# Mutating a nanobody against a Gordonia acetyltransferase

The target is a putative colanic acid biosynthesis acetyltransferase from Gordonia.

Target sequence: MDIPSESRFYLRDFRKDGYDKGGSIPKQIAWLAVSGAVLRKWWCPNRFRIAVLRAFGARIGDRTLVRHEVKIHWPWKLTIGSDCWIGEGVWILNLEPVTIGDNTCISQDVLLCTGSHDRRSPRFSYDNAPIHIGDGVWVAARATILRGVRLADRSVVGAATLVTSDVGEGTLRATGAGAAPGGNGLLGQHRPEHSEDTHQ

Starting nanobody, numbered sequentially along the chain: EVQLVESGGGLVQPGGSLRLSCVGSGRTSSIFAMGWYRQAPGQEPEFLARIFRSGLIMYADSVKGRFTISRDLAKSTVYLQMDYLKPEDTAVYYCNALVLESGTMAWGQGTQVTVSS

In silico complex, binder last:
Amino acid sequence: MDIPSESRFYLRDFRKDGYDKGGSIPKQIAWLAVSGAVLRKWWCPNRFRIAVLRAFGARIGDRTLVRHEVKIHWPWKLTIGSDCWIGEGVWILNLEPVTIGDNTCISQDVLLCTGSHDRRSPRFSYDNAPIHIGDGVWVAARATILRGVRLADRSVVGAATLVTSDVGEGTLRATGAGAAPGGNGLLGQHRPEHSEDTHQ
Amino acid sequence: EVQLVESGGGLVQPGGSLRLSCVGSGRTSSIFAMGWYRQAPGQEPEFLARIFRSGLIMYADSVKGRFTISRDLAKSTVYLQMDYLKPEDTAVYYCNALVLESGTMAWGQGTQVTVSS
Repeated sequence: MDIPSESRFYLRDFRKDGYDKGGSIPKQIAWLAVSGAVLRKWWCPNRFRIAVLRAFGARIGDRTLVRHEVKIHWPWKLTIGSDCWIGEGVWILNLEPVTIGDNTCISQDVLLCTGSHDRRSPRFSYDNAPIHIGDGVWVAARATILRGVRLADRSVVGAATLVTSDVGEGTLRATGAGAAPGGNGLLGQHRPEHSEDTHQ
Repeated sequence: EVQLVESGGGLVQPGGSLRLSCVGSGRTSSIFAMGWYRQAPGQEPEFLARIFRSGLIMYADSVKGRFTISRDLAKSTVYLQMDYLKPEDTAVYYCNALVLESGTMAWGQGTQVTVSS
């Protein structure tokens, strides 16, 4: 069954006004159909899910698991290393590239959002930036990682934490509920007047 | 649910050694990685070492060569061998585990390590 009306709506006008999606129109349509109908389903074997993701241009290492209900916006802009776990309900909104290293766990319902809602950008419509996640990183359930953030190797992001700035090697970033026993405060702080977002 | 209990802390002279143990109980099959952190009073927690289900081990640069993490899978136990201890190693040492099913961390109660002459 063909659905031609949707394909023409996505075409050249959208690309001219927004951002480069990185794939041909037929590839984009095929991806949207396959992802929704098959790959997100609980009955889809992981081996098959990974194979299809790779066929659509994702780079995924060995022994990596991508659970059901994972949303990946553009697989050709996604790189995931080996021995990773991508939990149920994770949303990889990768308008810009998202790279994930080896032995990294992205827990349930995490949002990786490369898209911008930035009123501070003189460009106004899009202020997208890639996300880089290193090796041995753990992002706990329901955390949100915003555009341009780098999570360095061995870092940990606590559950339900909103991350707006880089997290250093081995650093634990958490808000209240996810903090280590006896731990104080967050490792980073926000300064609204400063575009710089590095903090401890 | 996963529960962790540390043991092996204590007082030791500079240059000495200690071996910490962390015993996991409960649904330990869901553990992705186990590791060690330490925290001195007034400081942020410091990552020390982590061992993944895959067998990969990672160390912080500050303790590489002096600390060794190992595990006994049958006992759901992780060890931290600490050699050539220095006064700056004085802290409360915490075991943690990254639990897949809940998407949260389990933490132990902590064990005090004191290095002084």

Every structure and binding effect described here is computed, and none is measured.

## Trial 1

What happens when the binder takes T104→L in CDR3?

Prediction: Binding is expected to be stronger, and this design becomes the reference, the best so far. Threonine only grazes target W138, while leucine brushes both W138 and A159. Next door, binder M105 gains a contact with target L172, so the benefit may come from a better hydrophobic fit along this stretch.

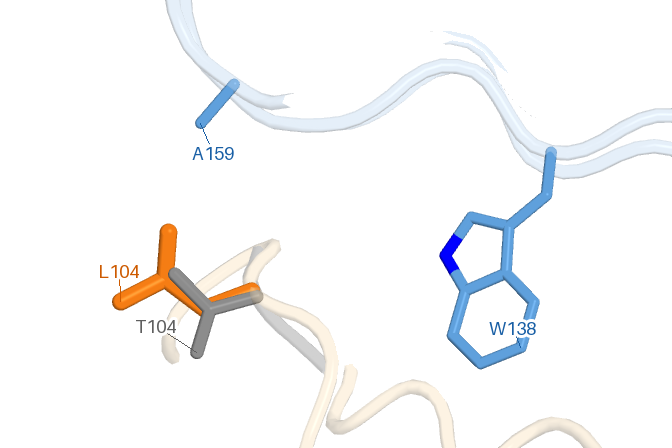
T104→L beside target W138 and A159, with the old side chain gray, the new one orange and target residues blue. In every panel, a dashed line is a polar contact in that particular model; the text counts only contacts that most of the models share.

## Trial 2

How does S54→F in CDR2 fare?

Prediction: The design is far less likely to bind, by the model. Serine rests against target D83 and hydrogen-bonds to target N103. With phenylalanine, no reliable bound arrangement emerges. The ring cannot make that bond and is probably too large for the site. The reference keeps serine.

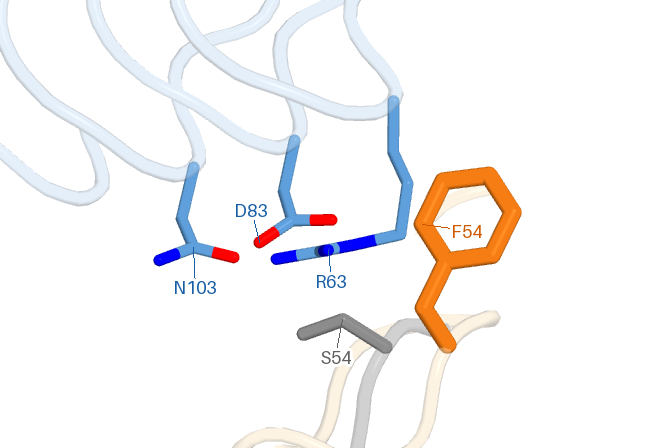
S54→F with target R63, D83 and N103.

## Trial 3

What does F32→N do in CDR1?

Prediction: The mutation is predicted to be severely damaging and is dropped. Phenylalanine lies against target W85, N103, T104 and C105, whereas the asparagine variant cannot be placed with confidence. A small polar amide presumably cannot replace the broad face that the ring offers this patch.

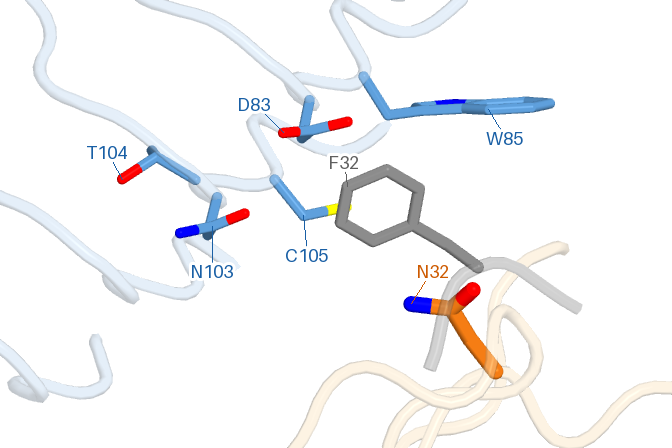
F32→N with target D83, W85, N103, T104 and C105.

## Trial 4

What follows from R53→M in CDR2?

Prediction: Modelled binding is weaker, so arginine stays. The mutation removes a positive charge, but neither side chain holds a lasting contact with the target. The contacts do not explain this result.

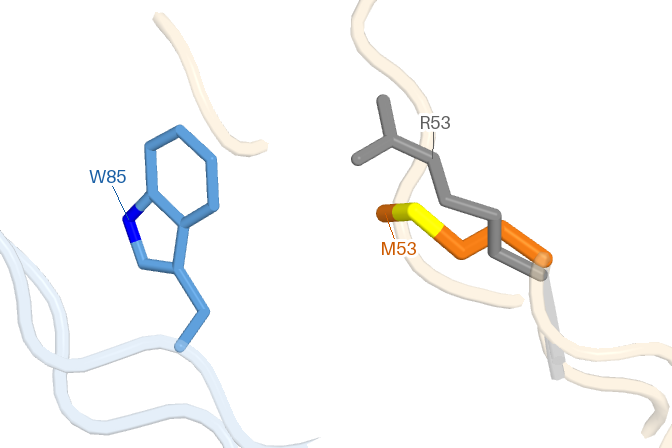
R53→M with target W85.

## Trial 5

How does the binder respond to L56→I in CDR2?

Prediction: By the model, it is less likely to bind, and the reference stands. Leucine and isoleucine both sit against target N103. Their different shapes may matter, but no change in contacts accounts for the loss.

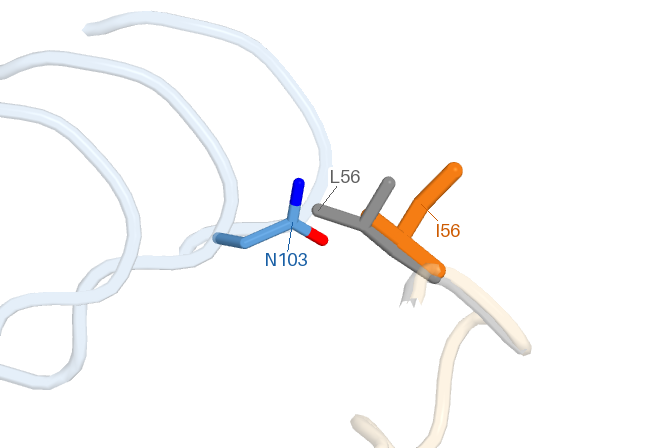
L56→I beside target N103.

## Trial 6

What comes of L56→Y/N96→Y, in CDR2 and CDR3?

Prediction: Computed binding is much weaker, and neither mutation is kept. Binder Y56 meets target N103 as leucine did, and position 96 has no stable target contact before or after. Elsewhere, binder F47 loses target G170, and binder M105 loses target L172. The added bulk may disturb how the nanobody sits, though neither tyrosine can be singled out.

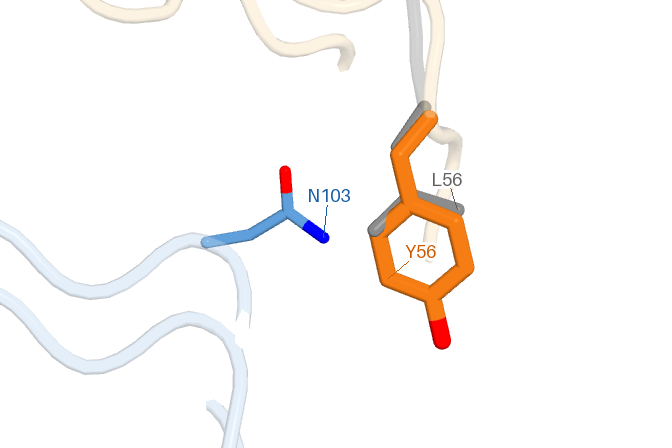
L56→Y beside target N103.

## Trial 7

What is the effect of F52→Y/S54→V, both in CDR2?

Prediction: The pair is predicted to be damaging and is set aside. Tyrosine keeps phenylalanine's contacts with target N103 and G136 and adds a hydrogen bond to the G136 backbone. Valine stays against target D83 but lacks serine's bond to N103. The binder also shifts, and its F32 parts from target W85. The new bond apparently does not offset these losses, although the two mutations cannot be judged separately.

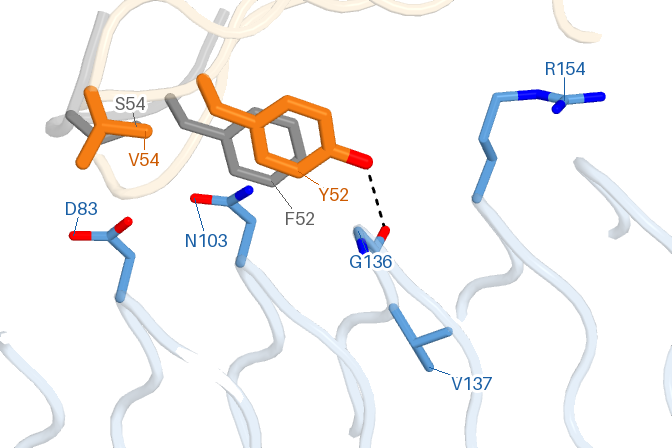
F52→Y/S54→V with target D83, N103, G136, V137 and R154.

## Trial 8

Where does F32→L in CDR1 leave the design?

Prediction: It is far less likely to bind, by the model, and phenylalanine remains. The ring's contacts with target W85, N103, T104 and C105 give way to a complex too uncertain to interpret. Since leucine is also hydrophobic, the site seems to depend on phenylalanine's particular size and flat shape.

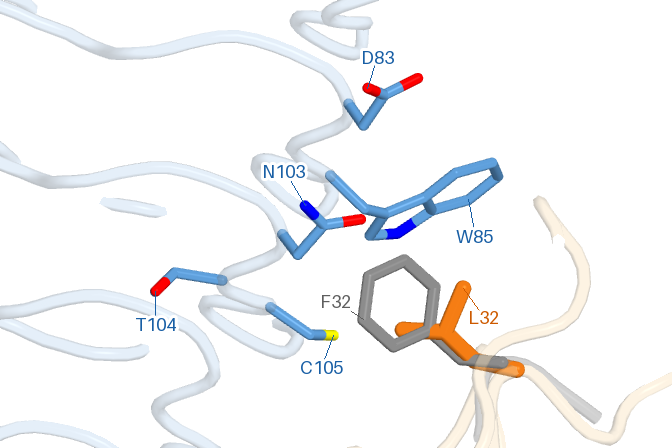
F32→L, laid onto the earlier design's pose, with target D83, W85, N103, T104 and C105.

## Trial 9

What happens with L98→F in CDR3?

Prediction: The mutation is predicted to be advantageous and enters the reference. Leucine contacts target W138, and phenylalanine reaches V156 as well. Binder Y37 and P45 also come to rest against target L172. The larger ring plausibly covers this hydrophobic surface more fully, with the tryptophan as a suitable aromatic partner.

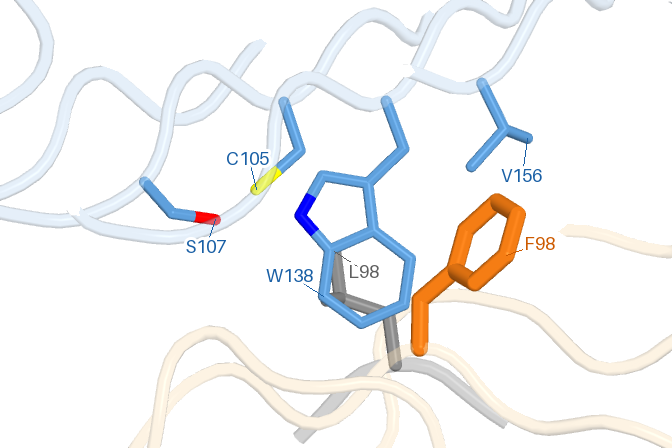
L98→F with target C105, S107, W138 and V156.

## Trial 10

How does L56→T/E101→S, in CDR2 and CDR3, compare with the reference?

Prediction: Modelled binding is stronger, and both mutations are carried forward. Threonine preserves leucine's contact with target N103 and adds a hydrogen bond to it, a natural pairing of hydroxyl and amide. Binder position 101 bonds to target Q108 through its backbone with either side chain. The new bond may help, as may removing glutamate's charge, but the trial does not separate them.

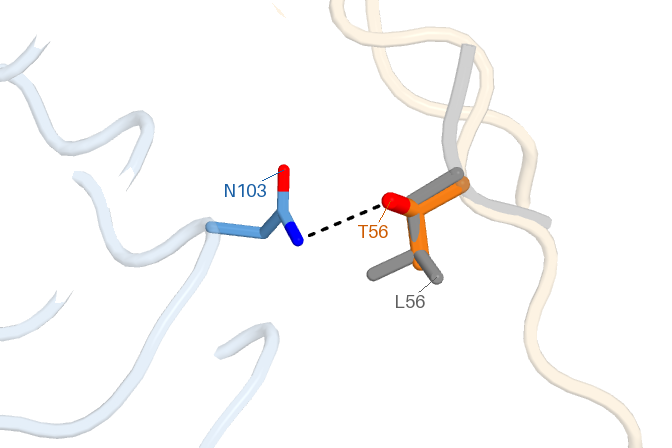
L56→T beside target N103.

## Trial 11

What results from F32→N/G103→D, in CDR1 and CDR3?

Prediction: The pair is predicted to be severely damaging and is discarded. In the reference, binder F32 lies on the patch around target W85, and binder G103 shares a backbone hydrogen bond with target A141. The variant has no dependable placement. F32→N had a similar effect alone and could explain the loss, so little can be said about aspartate.

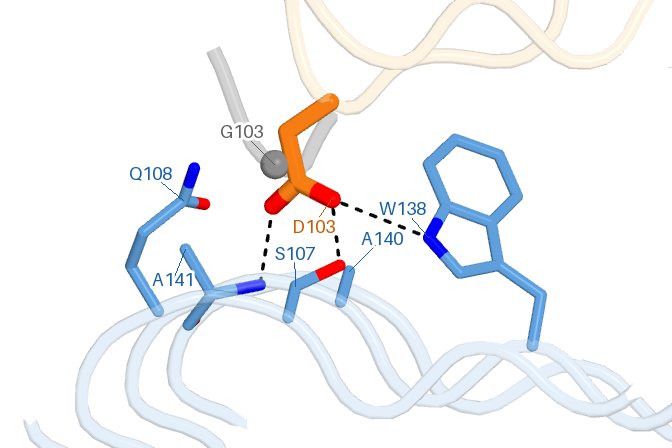
G103→D with target S107, Q108, W138, A140 and A141.

## Trial 12

And what of S54→L/F98→L, in CDR2 and CDR3?

Prediction: Binding is expected to be much weaker, so the reference holds. Binder L54 only skims target R63 and D83, without serine's bond to N103. Binder L98 retains target W138 but gives up V156. Hydrogen bonds from binder R50 to target R154 and from binder T56 to target N103 also disappear, as does binder W107's contact with target A179. Undoing trial 9 probably costs something, and leucine at 54 may unsettle the polar contacts nearby.

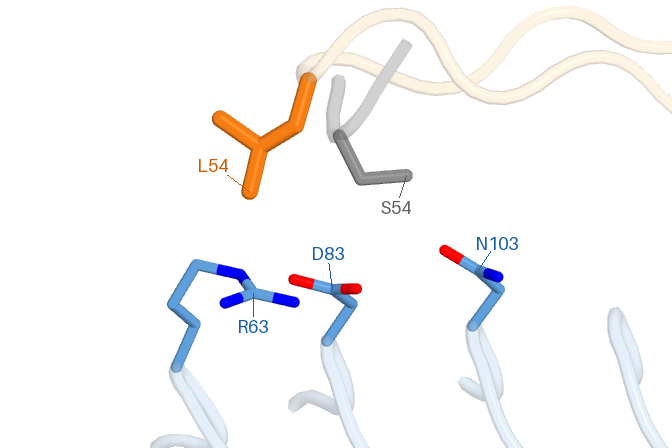
S54→L with target R63, D83 and N103.

## Trial 13

What does S102→T do in CDR3?

Prediction: It is predicted to be tolerated, with no clear gain, and serine stays. Both residues make only glancing contact with target Q108 and A141, so the extra methyl group probably has little to press against.

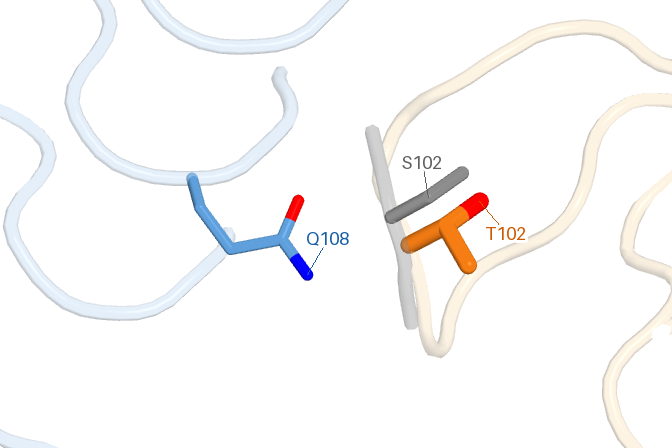
S102→T beside target Q108.

## Trial 14

How does F32→Y in CDR1 turn out?

Prediction: By the model, the design is far less likely to bind, and it is not adopted. Tyrosine keeps the contacts with target W85, N103, T104 and C105, and even adds hydrogen bonds to the backbone of target D83, N103 and T104. These contacts alone do not explain the loss. Perhaps fitting a hydroxyl here, and stripping away its water, costs more than the bonds return.

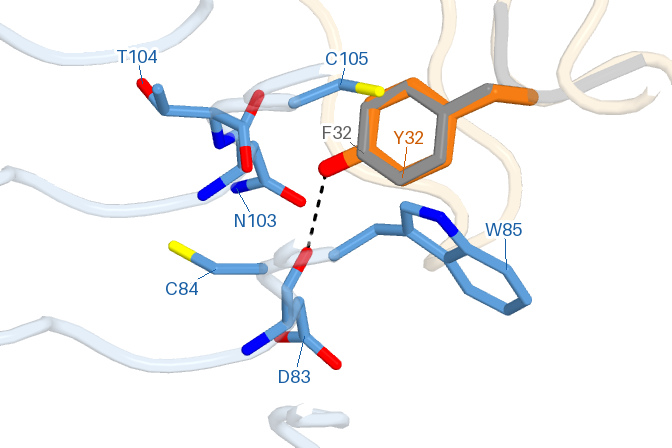
F32→Y with target D83, C84, W85, N103, T104 and C105.

## Trial 15

What follows from S102→D in CDR3?

Prediction: Computed binding is about the same, and the reference is unchanged. Like serine, aspartate merely brushes target Q108 and A141. Together with the threonine result, this suggests a loosely engaged position that can accept a negative charge.

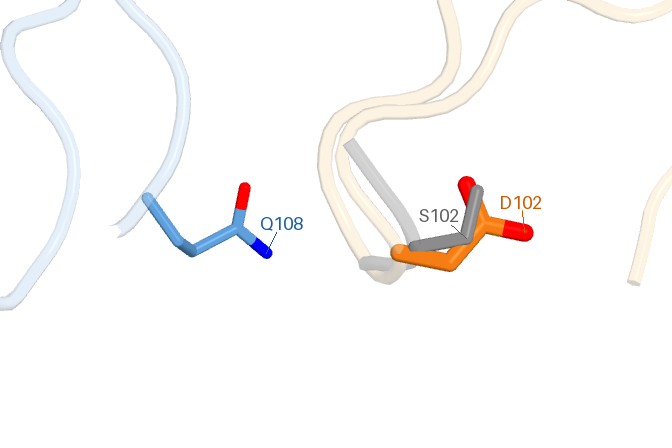
S102→D beside target Q108.

## Trial 16

How does the design respond to S101→R in CDR3?

Prediction: It is about as likely to bind, by the model, and serine is retained. The hydrogen bond to target Q108 persists. It comes from the binder's backbone, which probably explains why a small neutral residue and a long positive one serve equally well.

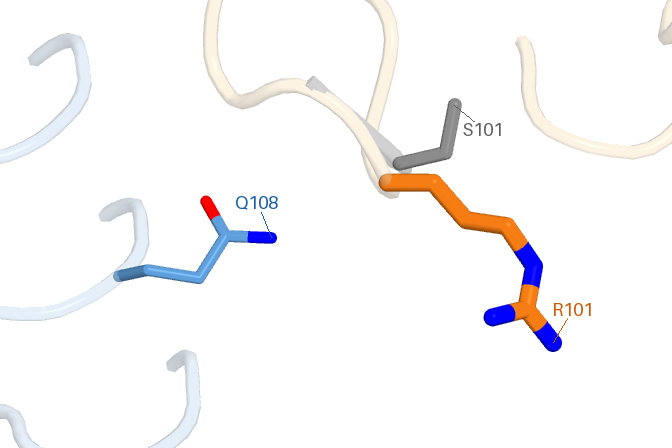
S101→R beside target Q108.

## Trial 17

What is the effect of G103→I in CDR3?

Prediction: The mutation is predicted to be tolerated but is not carried forward. Glycine's backbone bond to target A141 is replaced by light contact with target Q108, W138, A140, A141 and A159. The binder shifts, its R50 loses the bond to target R154, and its W107 leaves target A179 and A180. The new contacts may compensate, though they look too faint to explain the even outcome fully.

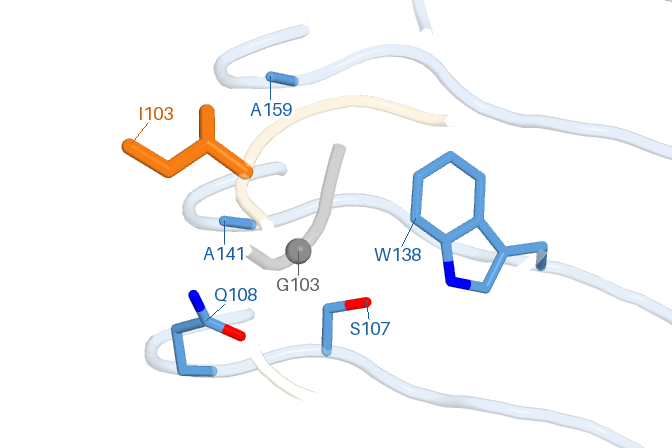
G103→I with target S107, Q108, W138, A141 and A159.

## Trial 18

What happens with G103→P in CDR3?

Prediction: Modelled binding is essentially unchanged, and glycine stays. Proline, which has no backbone amide hydrogen to donate, loses the bond to target A141 and only grazes A140, A141 and A159. Binder R50 again loses its bond to target R154. Neither bond appears indispensable.

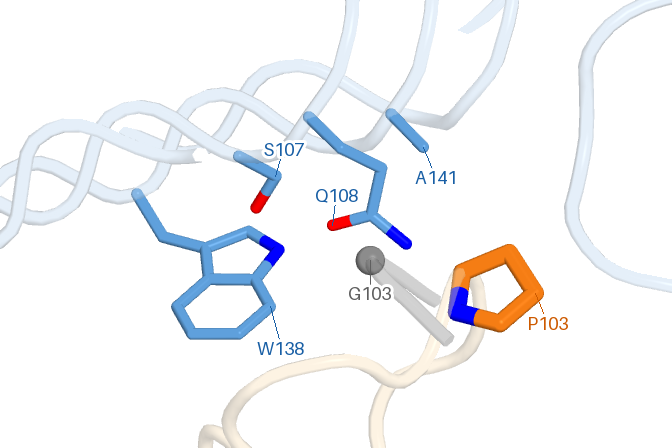
G103→P with target S107, Q108, W138 and A141.

## What this target wants from a binder

The best design overall is the reference from trial 10, carrying L56→T/L98→F/E101→S/T104→L. Its predicted binding is much stronger than that of the starting nanobody, and its interface is modelled with confidence.

Final sequence: EVQLVESGGGLVQPGGSLRLSCVGSGRTSSIFAMGWYRQAPGQEPEFLARIFRSGTIMYADSVKGRFTISRDLAKSTVYLQMDYLKPEDTAVYYCNAFVLSSGLMAWGQGTQVTVSS

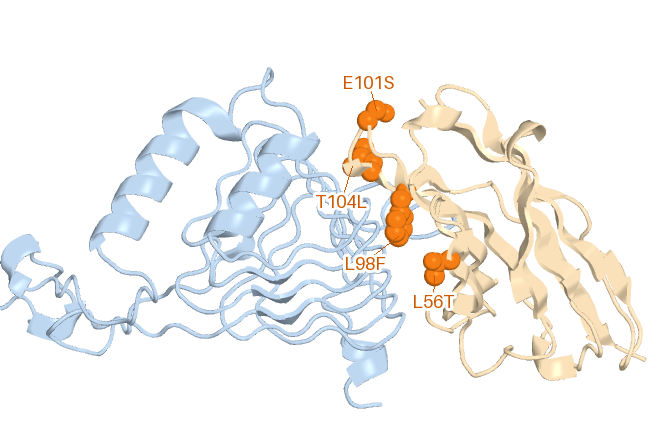
The whole final complex, with the target pale blue, the binder pale orange and side chains that differ from the start as orange spheres.

The predictions most clearly favor phenylalanine at binder position 32, against target W85, N103, T104 and C105. Asparagine, leucine and even tyrosine are all heavily penalized.

Around target N103, they favor small hydroxyl-bearing residues, with binder S54 and T56 each making a hydrogen bond, although T56 is introduced only alongside S101. Binder F52 adds a ring against target N103 and G136, and binder R53 is preferred to methionine for reasons the contacts leave open.

At target W138 and V156, the predictions favor large hydrophobic side chains, supplied by binder F98 and M105, with L104 nearby. Binder positions that are never mutated extend the interface: F47, R50 and M58 meet target R154, while P45, Y94 and W107 gather around target P181. Binder positions 101 to 103 touch the target lightly or through the backbone and accept varied side chains.

The changes to avoid, by the model, are replacing binder F32, enlarging S54, putting isoleucine at 56, and pairing tyrosines at 56 and 96. An extra hydrogen bond is not enough to recommend a mutation, since the predictions seem to favor one only when the side chain also fits its site.